# Editing a nanobody against a CheX-like domain

The target is a bacterial chemotaxis phosphatase CheX-like domain-containing protein.

Target sequence: MDENLRLVILETFSEVFETMFFVFLEPLEEAPGKEEVIGGRFIEAKISYSGGFNGSFLFYFPWELGKNITINFLGVDEDTVVDRQIIDTAAETANMAIGSLLGKLDPGGTASLAIPQTRVLDDFSPEALMGAAGLCMFSTEFGIFWIVGTHA

Starting nanobody (both chains are numbered sequentially): QVQLVESVGGLVQPGDSLRLSCAASGPYVNQYGMAWFRQVPGKEREFVSHILYLGRARYADSVEGRFTISRDSAKRTVYLQMNTLAPEDTAAYYCAASKFGPRRYPDDSLYDSWGQGTLVTVSS

All structures and binding effects here are model predictions, and experiments might show otherwise.

## Trial 1

The edits are Tyr28Asn in CDR1 and Arg56Tyr in CDR2. Tyr28 lies against target Leu102, Gly103, Asp106, Gly109 and Leu113, hydrogen bonding to Asp106 and the Ala111 backbone. Arg56 touches target Leu74 and forms a salt bridge with Asp88.

Predicted binding is impaired, so the starting sequence remains the working design. The variant cannot be placed reliably on the target. Losing the broad tyrosine ring is a plausible cause, but either edit could be responsible.

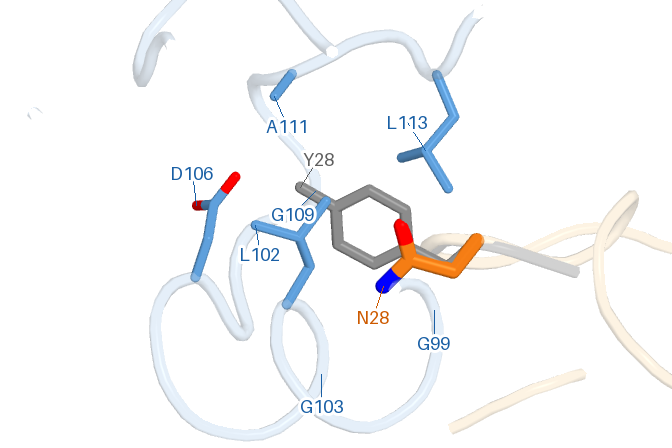
Tyr28Asn laid onto the earlier pose, with the old side chain gray, the new one orange, and target residues, including Leu102, Asp106 and Ala111, blue. The close-ups each come from a single predicted structure, whose polar contacts are dashed; only those that persist from model to model count as bonds in the text.

## Trial 2

Arg56Asp reverses the charge that pairs with target Asp88. Pro102Ala changes a CDR3 residue that only grazes target Met20 and Phe73.

Compared with the working design, this binder shows a predicted gain in affinity, and both edits are carried forward. Asp56 makes no lasting contact, and Ala102 stays marginal. Binder Arg104, however, gains a backbone hydrogen bond with target Phe73 and contact with Leu74. CDR3 may settle better, and the salt bridge appears dispensable.

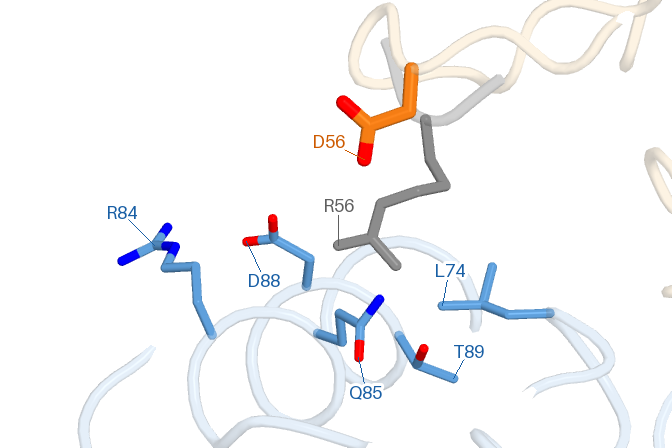
Arg56Asp, with target Leu74, Arg84 and Asp88.

## Trial 3

Tyr28Asn is paired with Tyr53Phe in CDR2. Tyr28 covers the target patch around Leu102 and Asp106, while Tyr53 touches target Asn95 and hydrogen bonds to Glu92 through its own backbone.

Computed affinity stands below that of the working design. Phe53 keeps its predecessor's contacts and adds packing against target Glu92, Ile115 and Pro116. Asn28 bonds to the target backbone at Ala111 and Leu113 but gives up the ring's packing and the Asp106 bond, which seems the likelier cost.

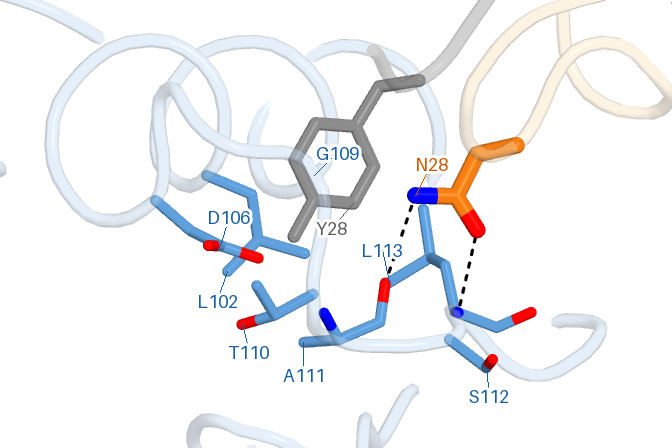
Tyr28Asn, with target Leu102, Asp106, Ala111 and Leu113.

## Trial 4

Leu52Phe in CDR2 and Phe100Trp in CDR3 enlarge two side chains. Leu52 touches target Phe73 and Glu92, and Phe100 rests on the target helix bearing Glu15, Val16, Thr19 and Met20.

The variant is predicted to perform far worse than the working design, and no dependable pose emerges. One or both of the larger rings may simply not fit.

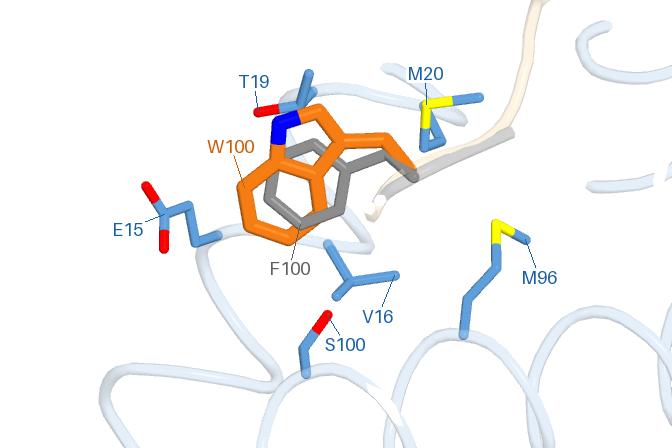
Phe100Trp, with target Glu15, Val16, Thr19 and Met20.

## Trial 5

The edits are Leu54Tyr in CDR2 and Gly101Phe in CDR3. Leu54 sits against target Ala91 and Glu92, with its backbone bonded to Glu92. Gly101 just brushes target Met20 and Met96.

The modelled complex binds far less tightly than the working design, and its geometry is uncertain. Crowding is a reasonable guess, since a ring replacing glycine needs both room and a suitable backbone shape, but the edits cannot be separated.

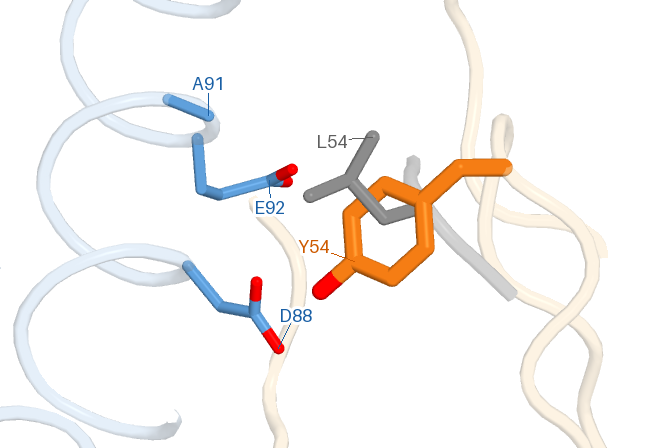
Leu54Tyr, with target Asp88, Ala91 and Glu92.

## Trial 6

This trial combines Tyr53Phe, Phe100Leu and Arg103Pro. Tyr53 meets target Glu92 and Asn95, and Phe100 lies along the target helix from Glu15 to Met20. Arg103, in CDR3, bonds to the target's Thr19 backbone and touches Met20 and Phe22.

Together the edits make predicted binding stronger, and all three enter the working design. Phe53 reaches target Ile115 and Pro116, Leu100 keeps Glu15, Thr19 and Met20, and Pro103 nestles against Met20 and Phe73. Nonpolar side chains plausibly suit these largely greasy surfaces, and proline may steady the loop, though no single edit can take the credit.

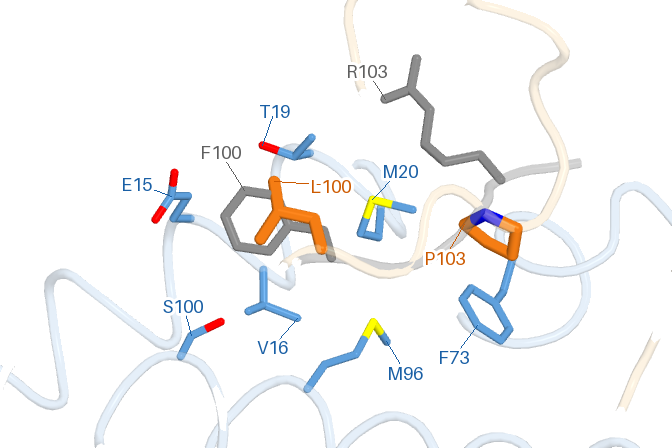
Phe100Leu and Arg103Pro, with target Glu15, Thr19, Met20 and Phe73.

## Trial 7

Gln31Asn shortens a CDR1 side chain by one carbon. Gln31 touches target Asn95 and Leu113, and its backbone hydrogen bonds to Asn95.

Binding is predicted to be impaired, and Gln31 stays. Asn31 retains those contacts and even adds a hydrogen bond to target Asn95, so the contacts do not explain the loss. With no other edit present, the cost belongs to this substitution.

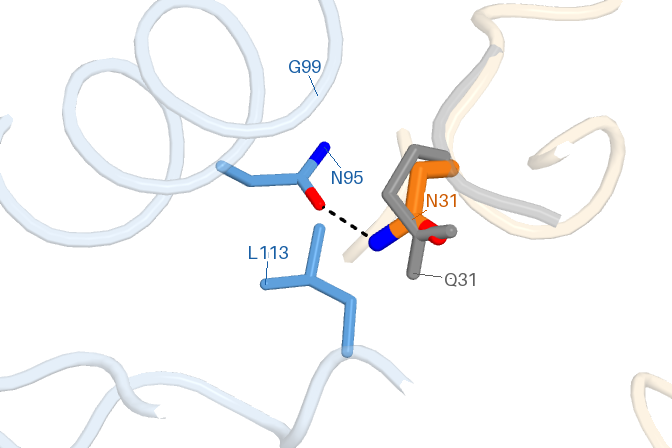
Gln31Asn, with target Asn95, Gly99 and Leu113.

## Trial 8

Gln31Asn is joined by Arg58Lys in CDR2. Gln31 meets target Asn95 and Leu113, and Arg58 hydrogen bonds to the target's Leu74 backbone.

Relative to the working design, the binder shows a computed loss of affinity. Asn31 bonds to target Asn95 but no longer packs against it, Lys58 makes no stable contact, and binder Asp56 sits near the like-charged target Asp88. Gln31Asn is costly alone, so the lysine need not be to blame.

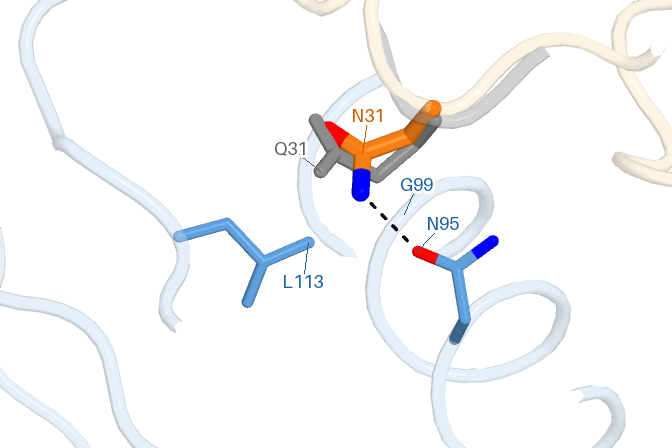
Gln31Asn, shown beside target Asn95, Gly99 and Leu113.

## Trial 9

Gln31Asn and Arg58Lys now come with Asp56Tyr. Gln31 contacts target Asn95 and Leu113, Arg58 bonds to the target's Leu74 backbone, and Asp56 only skims Leu74.

Predicted affinity falls below that of the working design. Tyr56 lies against target Leu74 and Asp88 and hydrogen bonds to the latter. Asn31 and Lys58 behave as in trial 8, and binder Leu100 loses target Met20. The tyrosine's new contacts apparently cannot offset the other changes.

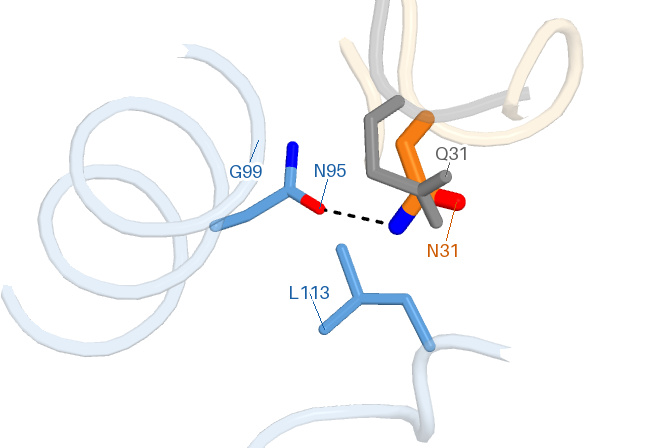
Gln31Asn, with target Asn95, Gly99 and Leu113 nearby.

## Trial 10

Gln31Asn is paired with Pro106Arg in CDR3. Gln31 rests on target Asn95 and Leu113, whereas binder Pro106 has no consistent contact with the target.

This variant is expected to perform far worse than the working design. Asn31 behaves as it does alone, Arg106 finds no partner, and binder Leu54 loses target Asp88. The drop exceeds that of Gln31Asn alone, suggesting that the proline matters indirectly, perhaps by shaping CDR3.

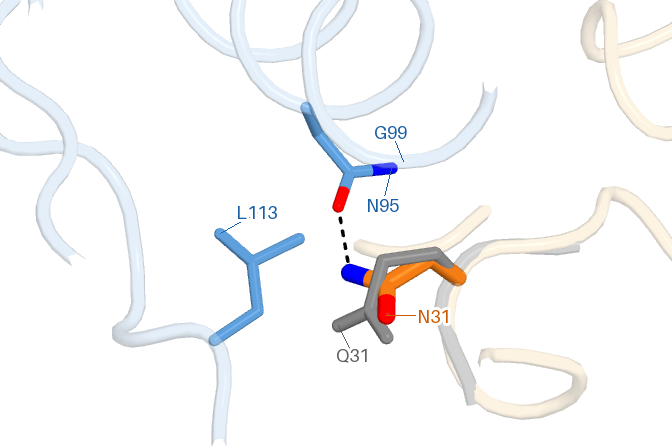
Gln31Asn and target residues Asn95, Gly99 and Leu113.

## Trial 11

The edits are Gln31Asn and Asp56Tyr. Gln31 touches target Asn95 and Leu113, and Asp56 sits at the fringe of target Leu74.

The complex is predicted to bind less tightly than the working design. Asn31 again adds its bond to target Asn95. Tyr56 leans on target Leu74 without bonding to Asp88, and binder Leu54 loses Asp88 as well. The tyrosine does not rescue Gln31Asn, and its own effect is unresolved.

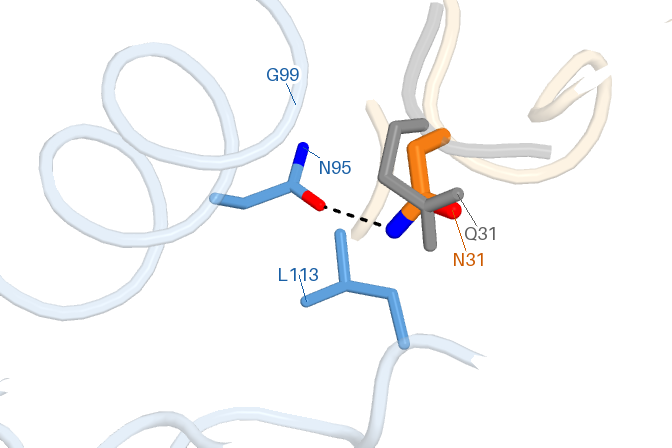
Gln31Asn, alongside target Asn95, Gly99 and Leu113.

## Trial 12

Tyr28Asn and Asn30Asp both alter CDR1. Tyr28 spans target Leu102, Asp106, Gly109 and Leu113, bonding to Asp106 and the Ala111 backbone. Asn30 has no persistent contact.

The pair makes modelled binding weaker. Asn28 touches target Leu113 and bonds to the Ala111 and Leu113 backbone, while Asp30 stays unengaged. Binder Gln31 gains hydrogen bonds, but binder Leu54 and Leu100 lose target Ala91 and Glu15, respectively. Extra polar bonds seem a poor trade for the lost packing.

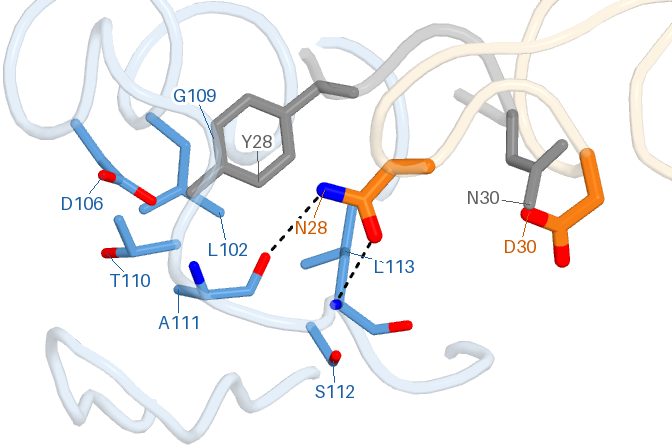
Tyr28Asn and Asn30Asp, with target Leu102, Asp106, Ala111 and Leu113.

## Trial 13

This trial combines Tyr28Asn, Gln31Asn and Leu100Tyr. Tyr28 covers the target's Leu102 and Asp106 patch, Gln31 meets target Asn95 and Leu113, and Leu100 touches target Glu15, Thr19 and Met20.

Predicted binding is greatly impaired. Both asparagines form hydrogen bonds but pack only against target Leu113. Tyr100 keeps target Met20 and trades Glu15 and Thr19 for Ser100, while binder Phe53 loses its backbone bond to target Glu92. With all three CDRs disturbed, the costs probably accumulate.

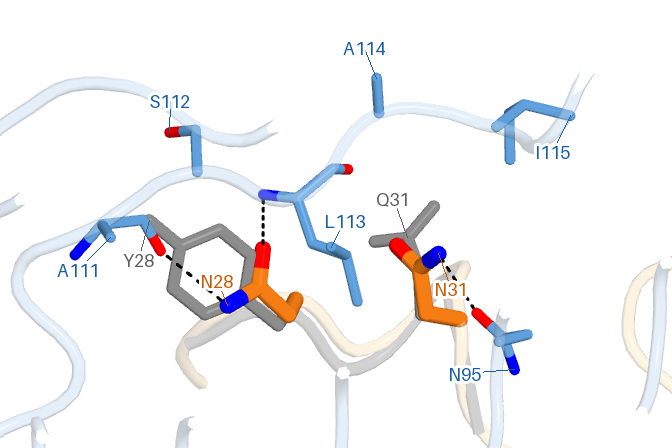
Tyr28Asn and Gln31Asn, with the old binder laid onto the new pose, beside target Asn95, Ala111 and Leu113.

## Trial 14

The edits are Leu52Arg in CDR2 and Arg104Glu in CDR3. Leu52 contacts target Phe73 and Glu92. Arg104 touches target Phe22, Asn72, Phe73 and Leu74, and bonds to the Asn72 backbone.

The binder shows a predicted gain in affinity over the working design, and both edits are kept. Arg52 lies against target Phe73 and hydrogen bonds to its backbone, while Glu104 rests along Phe73, Leu74 and Gly75. Binder Lys99 gains a backbone bond to target Ser100. Arginine's flexible stem and donor tip may suit Phe73's ring and backbone, although either edit could drive the gain.

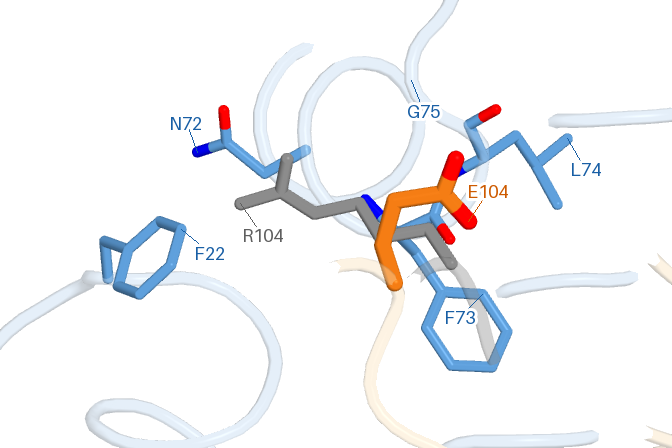
Arg104Glu, with target Phe22, Asn72, Phe73, Leu74 and Gly75.

## Trial 15

Arg58Lys is tried alone. In the current working design, Arg58 no longer holds any regular contact with the target.

Computed affinity rises above that of the working design, and Lys58 is adopted. The lysine is equally detached, so contacts offer no explanation. Trials 8 and 9 differ in that they also carry Gln31Asn and remove an arginine still bonded to the target.

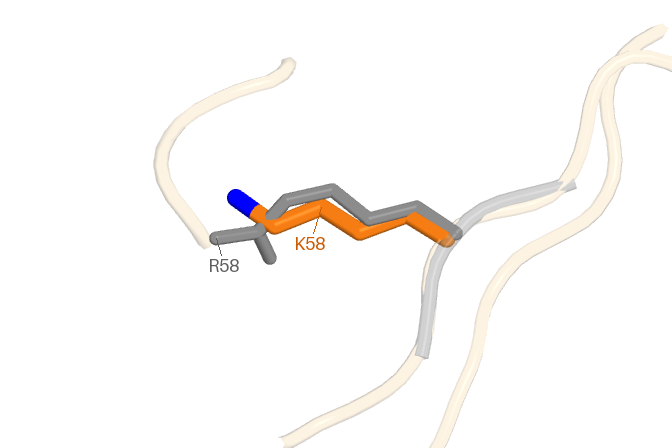
Arg58Lys, with no target residue close enough to be drawn.

## Trial 16

Gln31Asn is combined with Arg52Leu, which restores the original residue. Gln31 contacts target Asn95, Gly99 and Leu113, and Arg52 both touches target Phe73 and bonds to its backbone.

The variant is predicted to perform far worse than the working design. Leu52 still touches target Phe73 but cannot make the bond, and Asn31 loses target Gly99. Binder Lys99 and Tyr105 let go of target Ser100 and Phe22, respectively. The drop is larger than for Gln31Asn alone on an earlier design, which suggests that Arg52 contributes.

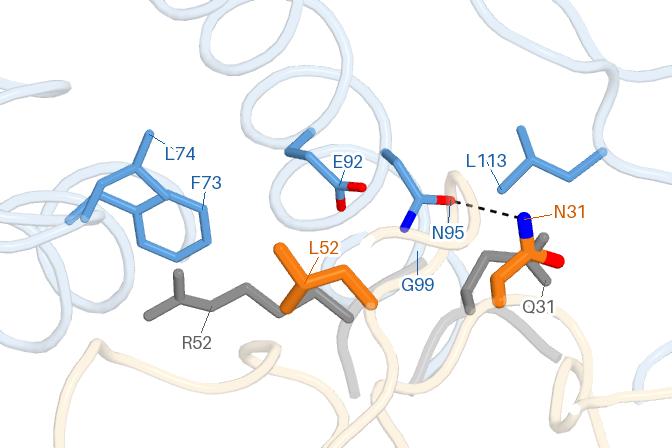
Gln31Asn and Arg52Leu, with target Phe73, Asn95, Gly99 and Leu113.

## Trial 17

The edits are Tyr28Asn and Asp56Tyr. Tyr28 covers target Leu102, Gly103, Asp106 and Gly109, bonding to Asp106 and the Ala111 backbone. Asp56 lightly brushes target Leu74.

The modelled complex binds far less tightly than the working design, and the pose moves. Tyr56 touches target Leu74 and bonds to Asp88, but Asn28 has only bonds to the Ala111 and Leu113 backbone. Binder Pro27, Gln31 and Leu54 each lose packing, consistent with Tyr28 acting as an anchor.

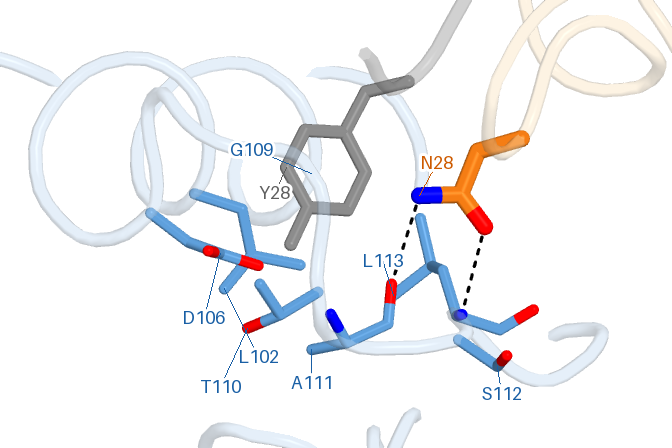
Tyr28Asn, beside target Leu102, Asp106, Gly109 and Ala111.

## The final design and what the target favors

The best design is that of trial 15, carrying Leu52Arg, Tyr53Phe, Arg56Asp, Arg58Lys, Phe100Leu, Pro102Ala, Arg103Pro and Arg104Glu. It is predicted to bind far better than the start, with a confidently modelled interface.

Final sequence: QVQLVESVGGLVQPGDSLRLSCAASGPYVNQYGMAWFRQVPGKEREFVSHIRFLGDAKYADSVEGRFTISRDSAKRTVYLQMNTLAPEDTAAYYCAASKLGAPEYPDDSLYDSWGQGTLVTVSS

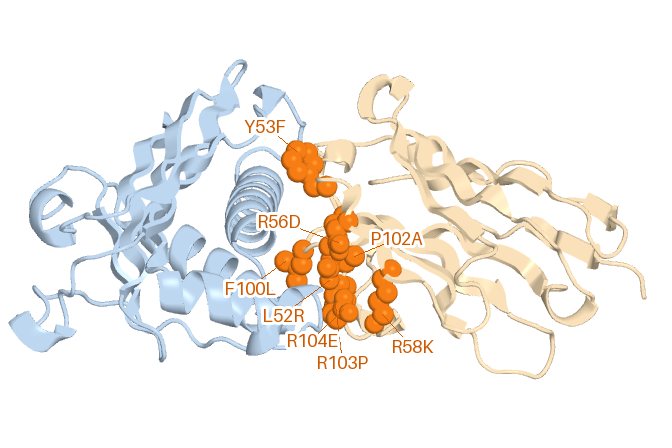
The final complex, with the target pale blue, the binder pale orange, and side chains that differ from the start as orange spheres.

In CDR1, the predictions favor tyrosine at position 28, whose ring covers the target's Leu102 patch while the residue bonds to Asp106 and the Ala111 backbone. Every variant with asparagine there fares worse, though none tests it alone. At position 31, against target Asn95, glutamine is preferred to asparagine.

In CDR2, they favor Arg52 reaching the target's Phe73 backbone, with nonpolar Phe53 and Leu54 against the target helix from Ala91 to Asn95 and their backbones bonded to Glu92. Positions 56 and 58 appear not to need direct contacts.

In CDR3, they favor compact, nonpolar Leu100 and Pro103 against target Glu15, Thr19 and Met20, with Glu104 along target Phe73 to Gly75. Binder Tyr105 and Leu110 add packing on target Phe22 and Thr19, respectively.

The predictions discourage replacing binder Pro106 with arginine, and introducing larger rings at positions 52, 54, 100 and 101, though all of this evidence comes from combined edits. They also caution against giving up packing for extra hydrogen bonds, which repeatedly appear in variants computed to bind more weakly.